# Tuning a nanobody against Gb from Venturia

A tyrosine on one of the target's helices was the landmark of this site, where it met both CDR1 and CDR3 of a 114-residue nanobody. The target was Gb, from Venturia, and the sequence may be just one domain of it.

Target: MSIQEKYDDAYKNAKNLKGGDQQDQLDFYGWAKVASGADFAEAKRPGGFDFQGKYKYGAWEKVVMAGLSKERAQEEYVKRFEELKNKHGLKA

Starting nanobody: QVQLVESGGGLVQAGGSLRLSCAASGSISSKSTRGWYRQAPGKQRELVAAIASDGKIDYADSVKGRFTLSRDNAKNTVYLQMNSLKPEDTAVYYCNVTFYLTYWGQGTQVTVSS

The two are predicted to dock like this:
Amino acid sequence: MSIQEKYDDAYKNAKNLKGGDQQDQLDFYGWAKVASGADFAEAKRPGGFDFQGKYKYGAWEKVVMAGLSKERAQEEYVKRFEELKNKHGLKA
Amino acid sequence: QVQLVESGGGLVQAGGSLRLSCAASGSISSKSTRGWYRQAPGKQRELVAAIASDGKIDYADSVKGRFTLSRDNAKNTVYLQMNSLKPEDTAVYYCNVTFYLTYWGQGTQVTVSS
Repeated sequence: MSIQEKYDDAYKNAKNLKGGDQQDQLDFYGWAKVASGADFAEAKRPGGFDFQGKYKYGAWEKVVMAGLSKERAQEEYVKRFEELKNKHGLKA
Repeated sequence: QVQLVESGGGLVQAGGSLRLSCAASGSISSKSTRGWYRQAPGKQRELVAAIASDGKIDYADSVKGRFTLSRDNAKNTVYLQMNSLKPEDTAVYYCNVTFYLTYWGQGTQVTVSS
């Protein structure tokens, strides 16, 4: 399977993971923004009191500042998905 | 997974004070933000005060100088000290905790009579 096909599968099934914490969910969010080709230069900055939005914006920014390409972000997403799947399993 | 319980609301005359408490149970990320919001009848829910994990506190302009947010980590509780209360402060006050997910308490009524 191509990395794009592996990523699409992981993205579709991430909601079915039996485990993981909120940090895992935030990491998935950041990788998915880059993996989908979203342009951080056009990202809307969260409002002053939009704390959830600030966490999400920061997670996206972190992946961008690390210099990950679209393909590399897909690989990181798949790697974490497989790790959590192996540790905790998937729902049917 | 996280339960929030507000207490300390009630009826008070204008110029009076109340202290709200929000006790959290369950697992809270050390990176979470704890906040107080309020909703008056017919109005949208609005931020009152929030404390970030690094201790930075934001206040709504309408409450600056009158309300003080504090945190007791040992009790997993945040407090909102409300001084110089005005009838305009009448609302249901909600606490929340936010990281990737947001959890809300059920609210406590504060009524300020003239």

Numbering runs sequentially along each chain, with no antibody scheme. The structures were computed, not measured, and each binding change reflects how a prediction model rated that variant's interface.

That tyrosine, Y55, lay in a helical stretch of the target with F51, Q52 and K56, next to F49 in a loop. Helical Q22, Q23, Q25 and L26 completed the starting site. The binder's CDR3 reached across both stretches, while its CDR2 and framework L47 covered the phenylalanines.

## Design 1: S32R, T98Y, Y100F

In the starting binder, S32 grazed target Y55 and T98 packed against F51 and Q52. Y100 lay against target Q22, Q25, L26 and K56, its backbone hydrogen-bonded to Q22 and Q52.

Grafting these swaps onto the start was predicted to loosen its grip severely. No reliable pose emerged, so crowding from the bulkier residues at 32 and 98 was only a guess. The start remained the running best.

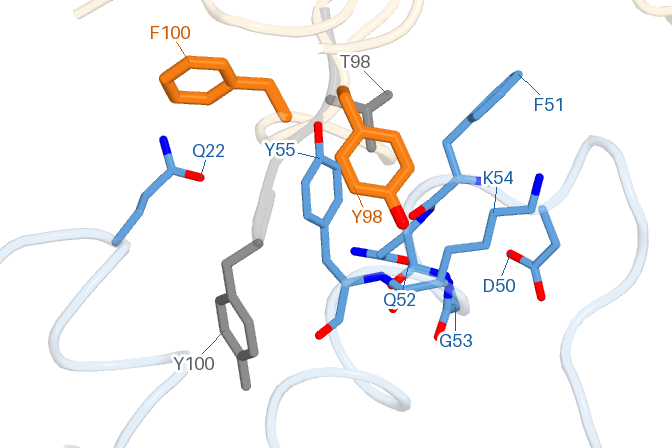
Y100F and T98Y laid onto the earlier pose near target Q22, F51, Q52 and Y55, with old side chains gray, new ones orange and target residues blue. Only one of the repeated predictions is pictured each time, with dashes for its possible hydrogen bonds; the text goes by what most predictions agree on, which may be fewer bonds.

## Design 2: Y59R, Y100W

Binder Y59, in CDR2, only brushed target F49, while Y100 sat between the two helical stretches.

With these swaps, the binder was predicted to bind more tightly, and this became the running best. W100 kept the tyrosine's contacts and also reached target Y29, whereas R59 stayed marginal. The larger indole plausibly filled the space better, though it was not tested alone.

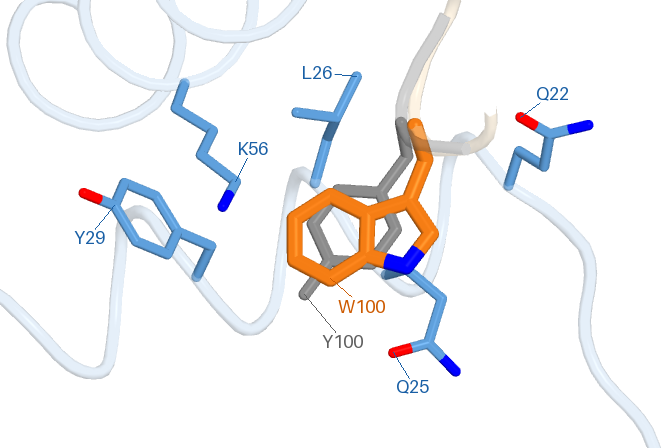
Y100W among target Q22, Q25, L26, Y29 and K56.

## Design 3: D58E, T98V, F99Y

Binder D58 now rested on target F49 and F51, and T98 on F51 and Q52. F99 nestled against target Q22, Q23, L26 and Y55.

The trio seemed to enhance predicted affinity and was carried forward. Y99 added a hydrogen bond to target Q23, and E58 kept only F51. V98 retained threonine's partners while trading a hydroxyl for a methyl, which may have suited the greasy F51 ring.

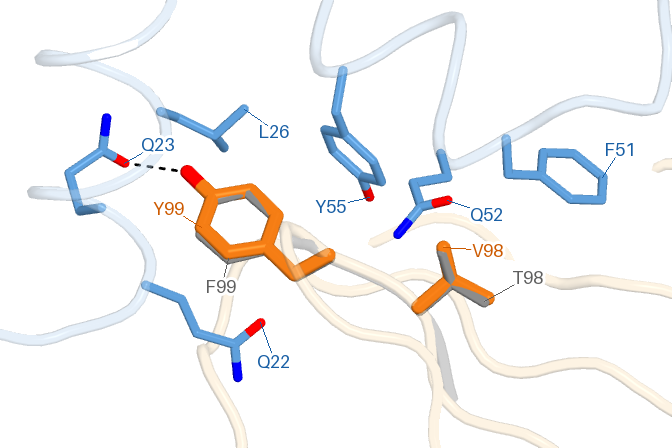
F99Y and T98V beside target Q22, Q23, L26, F51, Q52 and Y55.

## Design 4: E58T, Y99F, Y103K

Binder E58 touched target F51, Y99 had its hydrogen bond to Q23, and Y103 skimmed Q22.

Adding these swaps to the running best improved its modelled grip, so all were kept. T58 contacted both target F49 and F51, and a short, uncharged side chain probably suited those rings better than a carboxylate. K103 made no lasting contact. F99 packed as before without the Q23 bond, which was apparently dispensable.

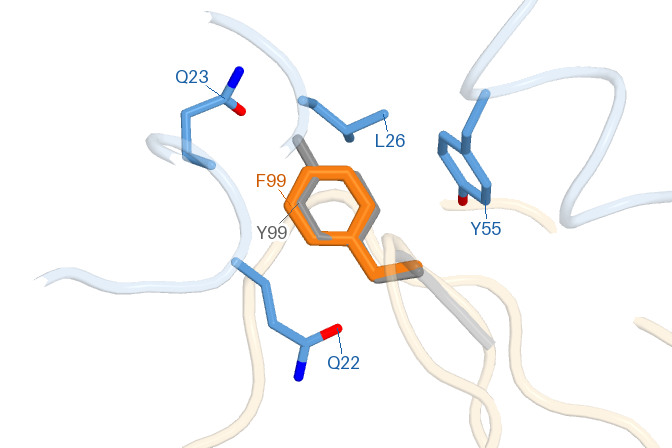
Y99F with target Q22, Q23, L26 and Y55.

## Design 5: S32A, S53G, T102I

These binder positions were peripheral. S32 grazed target Y55, S53 had no consistent partner, and T102 just reached Q52.

With these swaps, tighter binding was predicted, making this the running best. I102 settled against target Q52, perhaps burying more of the glutamine's side chain. A32 and G53 gained no contacts, though an effect on loop shape remained possible.

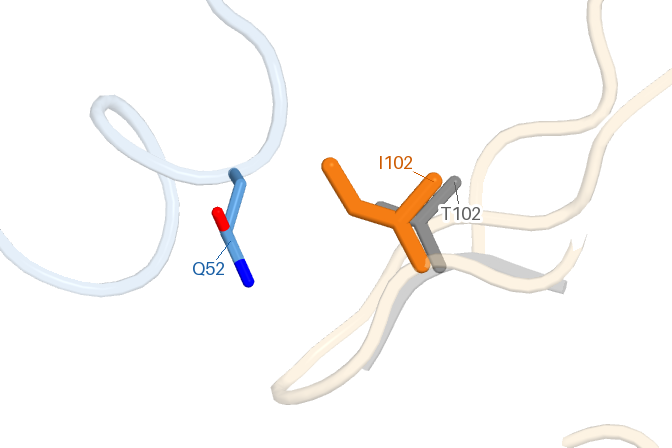
T102I next to target Q52.

## Design 6: L101R, I102Y

Binder L101 packed against target Q22 and hydrogen-bonded to it through the backbone. I102 leaned on target Q52.

The pair seemed to diminish predicted affinity sharply and was dropped. R101 kept the backbone bond but lost the packing, while Y102 still met target Q52. Binder V98 also came away from target F51 and from Y55, which it had reached in the running best, suggesting that CDR3 had shifted.

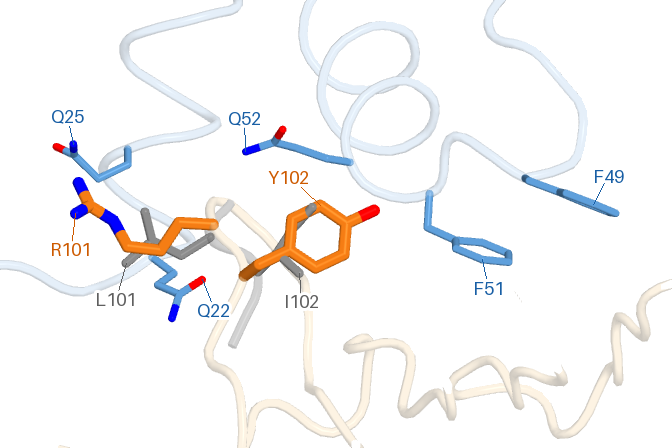
L101R and I102Y with target Q22, Q25, F49, F51 and Q52.

## Design 7: T33I, V98H, L101H

Binder T33 packed against target F51 and Y55, with side-chain and backbone hydrogen bonds to Y55. V98 touched target F51, Q52 and Y55, and L101 lay on Q22.

Grafted onto the running best, these swaps greatly weakened its predicted hold, and no credible pose remained. Isoleucine lacks threonine's hydroxyl, and the histidines put polar rings where aliphatic groups had fitted. Any of these could have hurt, and design 5 stayed in front.

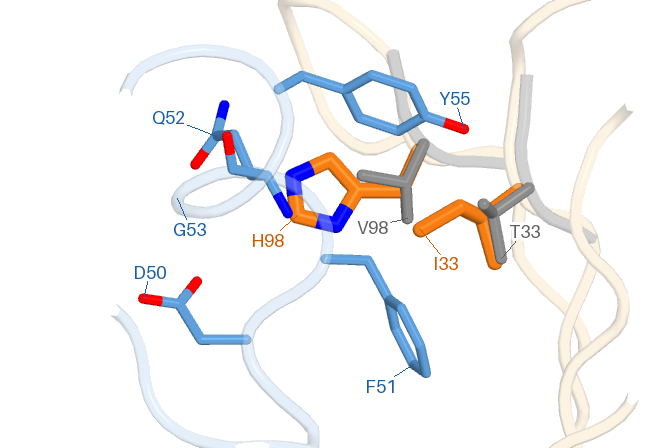
T33I and V98H laid onto the earlier pose by target F51, Q52 and Y55.

## Design 8: A32E, T33S

Both swaps fell in CDR1, where A32 brushed target Y55 and T33 engaged both F51 and Y55.

With them, the binder was expected to bind far less tightly, and they were discarded. The model found no dependable pose. Serine keeps the hydroxyl but loses the methyl, so packing at 33 may have mattered, although the new charge at 32 could also have contributed.

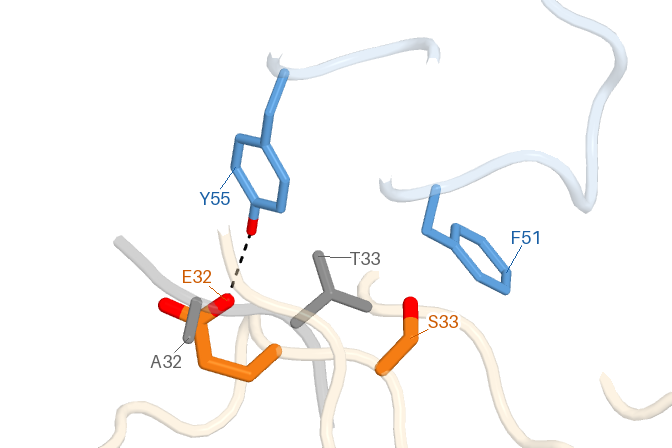
T33S and A32E near target F51 and Y55.

## Design 9: A32E, F99Y, L101F

Binder A32 sat at the edge of target Y55. F99 touched target Q22, Q23, L26 and Y55, and L101 touched Q22.

This set seemed to lower predicted affinity and was not kept. E32 hydrogen-bonded to target Q22, Y99 did so to Q23, and F101 kept leucine's contacts, but V98 lost target Y55. Extra hydrogen bonds may not have repaid poorer packing. Since a pose survived with E32 here, T33S became the likelier suspect in design 8.

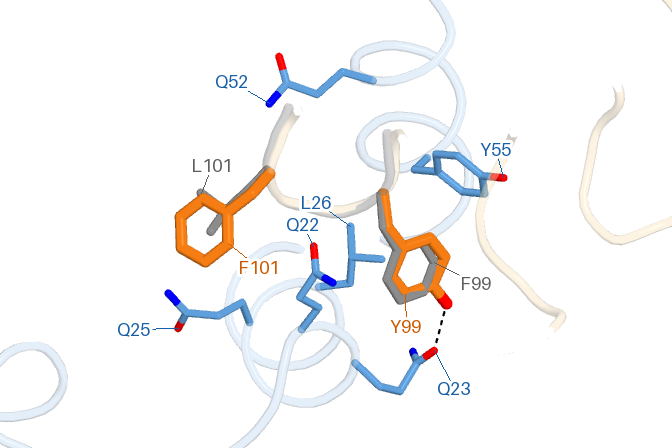
F99Y and L101F among target Q22, Q23, Q25, L26, Q52 and Y55.

## Design 10: A32V, F99A, L101Y

The binder's F99 ring bridged target L26 and Y55, with A32 barely reaching Y55 and L101 against Q22.

Putting these swaps on the running best loosened its computed grip drastically, so they were set aside. No convincing pose formed. Alanine at 99 would leave the ring's space empty, a plausible cause that could not be separated from the other swaps.

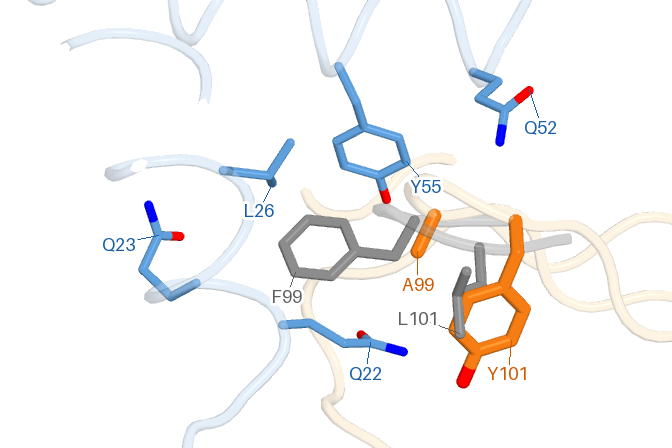
F99A and L101Y with target Q22, Q23, L26, Q52 and Y55.

## Design 11: A32F, A50I, L101H

Binder A50, in CDR2, lay against target F51. A32 skirted target Y55, and L101 packed on Q22.

With these swaps, predicted binding was much weaker, with no trustworthy pose, and the running best stood. An alanine already touching a ring may leave little room for isoleucine, and phenylalanine at 32 could have crowded target Y55.

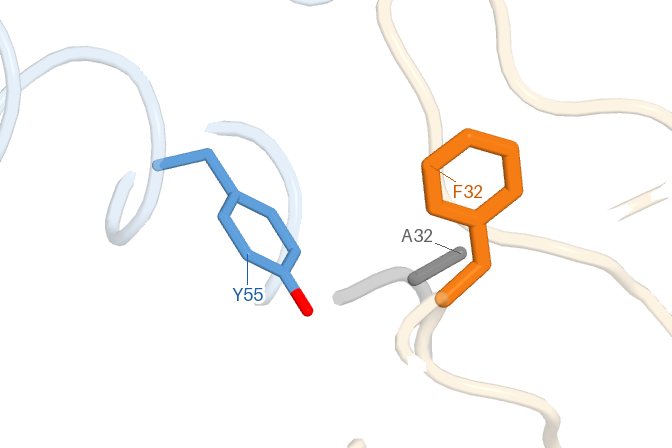
A32F laid onto the earlier pose beside target Y55.

## Design 12: K31E, A50L, F99L

Binder K31 hydrogen-bonded to target Q23 and, through its backbone, to Y55. A50 met target F51, and F99 sat between L26 and Y55.

The combination seemed to cut predicted affinity steeply and was dropped. Without a reliable pose, the cause was open: the swaps removed lysine's hydrogen-bond donor, added bulk at 50 and took the ring from 99.

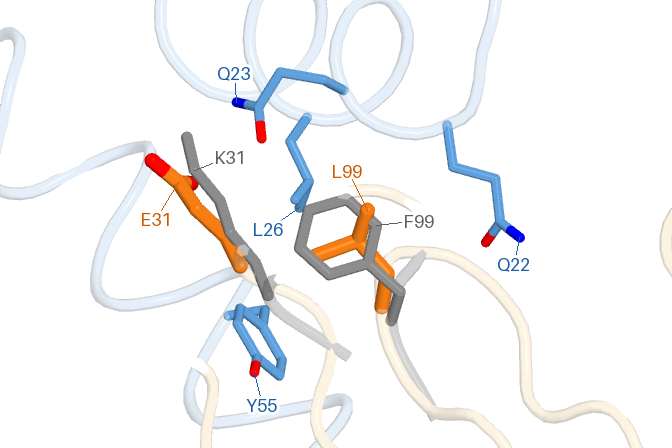
F99L and K31E near target Q22, Q23, L26 and Y55.

## Design 13: F99V, L101V, I102T

In CDR3, F99 touched target Q22, Q23, L26 and Y55, L101 touched Q22, and I102 touched Q52.

Grafting these smaller residues onto the running best was predicted to slacken its grip greatly, and none was kept. V99 reached only target Q22 and L26, V101 kept just its backbone bond, and T102 lost Q52. V98 also left target Y55. The shorter side chains probably could not fill the site.

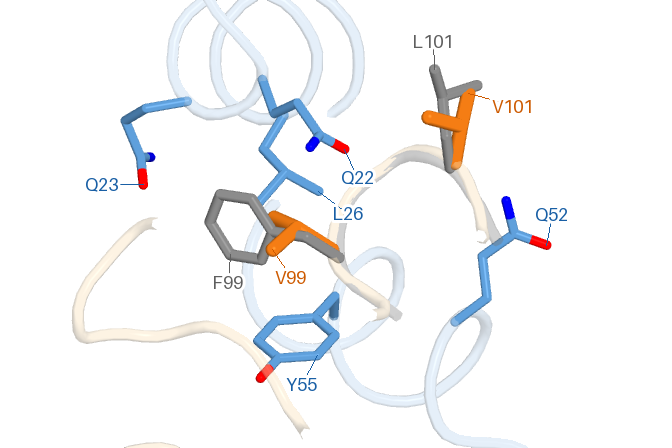
F99V and L101V with target Q22, Q23, L26, Q52 and Y55.

## Design 14: T33L, F99M, W100E

Binder T33 and F99 both contacted target Y55, while W100 lay against Q22, Q25, L26, Y29 and K56.

With these swaps, the binder was modelled as binding far more weakly, leaving the running best unchanged. No pose was dependable. Losing both CDR3 aromatics along with the hydroxyl at 33 likely stripped out the core of the interface.

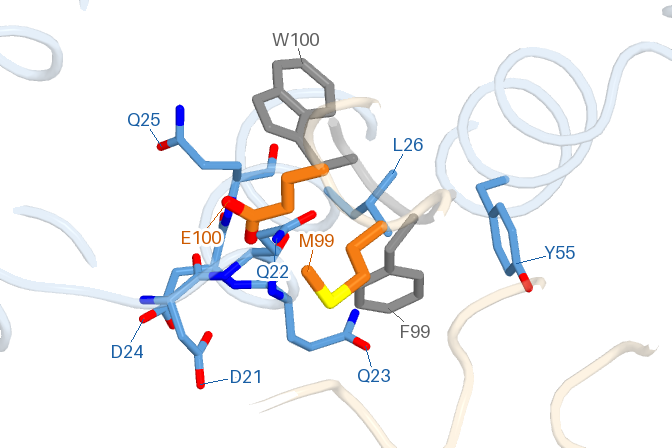
W100E and F99M laid onto the earlier pose near target Q22, Q23, Q25, L26 and Y55.

## Design 15: A32F, W100E, I102T

Binder A32 grazed target Y55, W100 reached in to L26 and Y29, and I102 rested on Q52.

These swaps seemed to diminish predicted affinity heavily, gave no credible pose and were discarded. Glutamate could in principle pair with target K56, but it would be a poor substitute for an indole against L26 and Y29. The other swaps may have shared the blame.

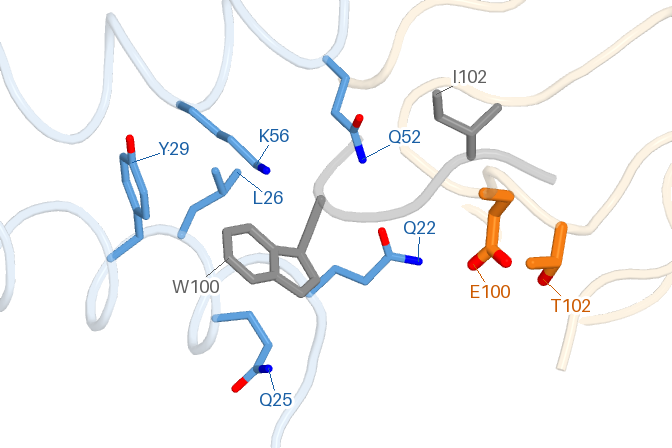
W100E and I102T laid onto the earlier pose by target Q22, Q25, L26, Y29, Q52 and K56.

## Design 16: T33S, F99D, I102T

Binder T33 lay against target F51 and Y55, F99 between L26 and Y55, and I102 against Q52.

Adding these swaps to the running best badly weakened its predicted grip, and they were not kept. No reliable pose appeared. Each removed nonpolar surface, and aspartate at 99 would probably have been costly to bury.

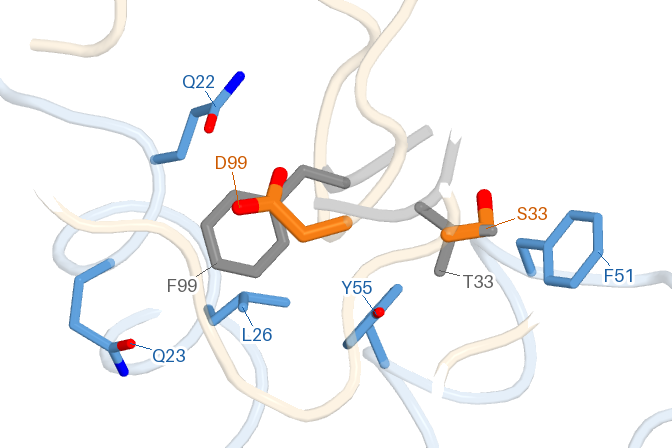
F99D and T33S with target Q22, Q23, L26, F51 and Y55.

## What this target wants

Design 5 was the best overall, with a confidently modelled interface and much stronger predicted binding than the start. It carried S32A, S53G, D58T, Y59R, T98V, Y100W, T102I and Y103K.

Final nanobody: QVQLVESGGGLVQAGGSLRLSCAASGSISSKATRGWYRQAPGKQRELVAAIAGDGKITRADSVKGRFTLSRDNAKNTVYLQMNSLKPEDTAVYYCNVVFWLIKWGQGTQVTVSS

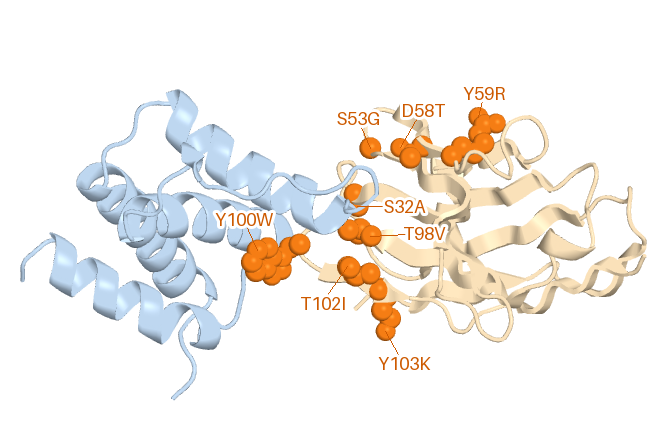
The final complex, with the target pale blue, the binder pale orange and side chains that differ from the start as orange spheres.

Swaps always came in groups, so single-position preferences are inferences. The predictions favored an aromatic pair in CDR3: phenylalanine or tyrosine at 99 against target L26 and Y55, and tryptophan at 100 reaching Y29, with backbone bonds to Q22 and Q52. Around that pair they favored aliphatic residues, with V98 on target F51 and Y55, L101 on Q22 and I102 on Q52.

Elsewhere, they favored keeping binder K31 and T33 for their hydrogen bonds to target Q23 and Y55, and a small residue at 32. Binder L47, a small A50 and an uncharged T58 covered the target's F49 and F51 patch. The changes to avoid, going by these predictions, were losing the ring at 99, putting charge at 99 to 101, replacing T33, and adding bulk at 32, 50 or 98.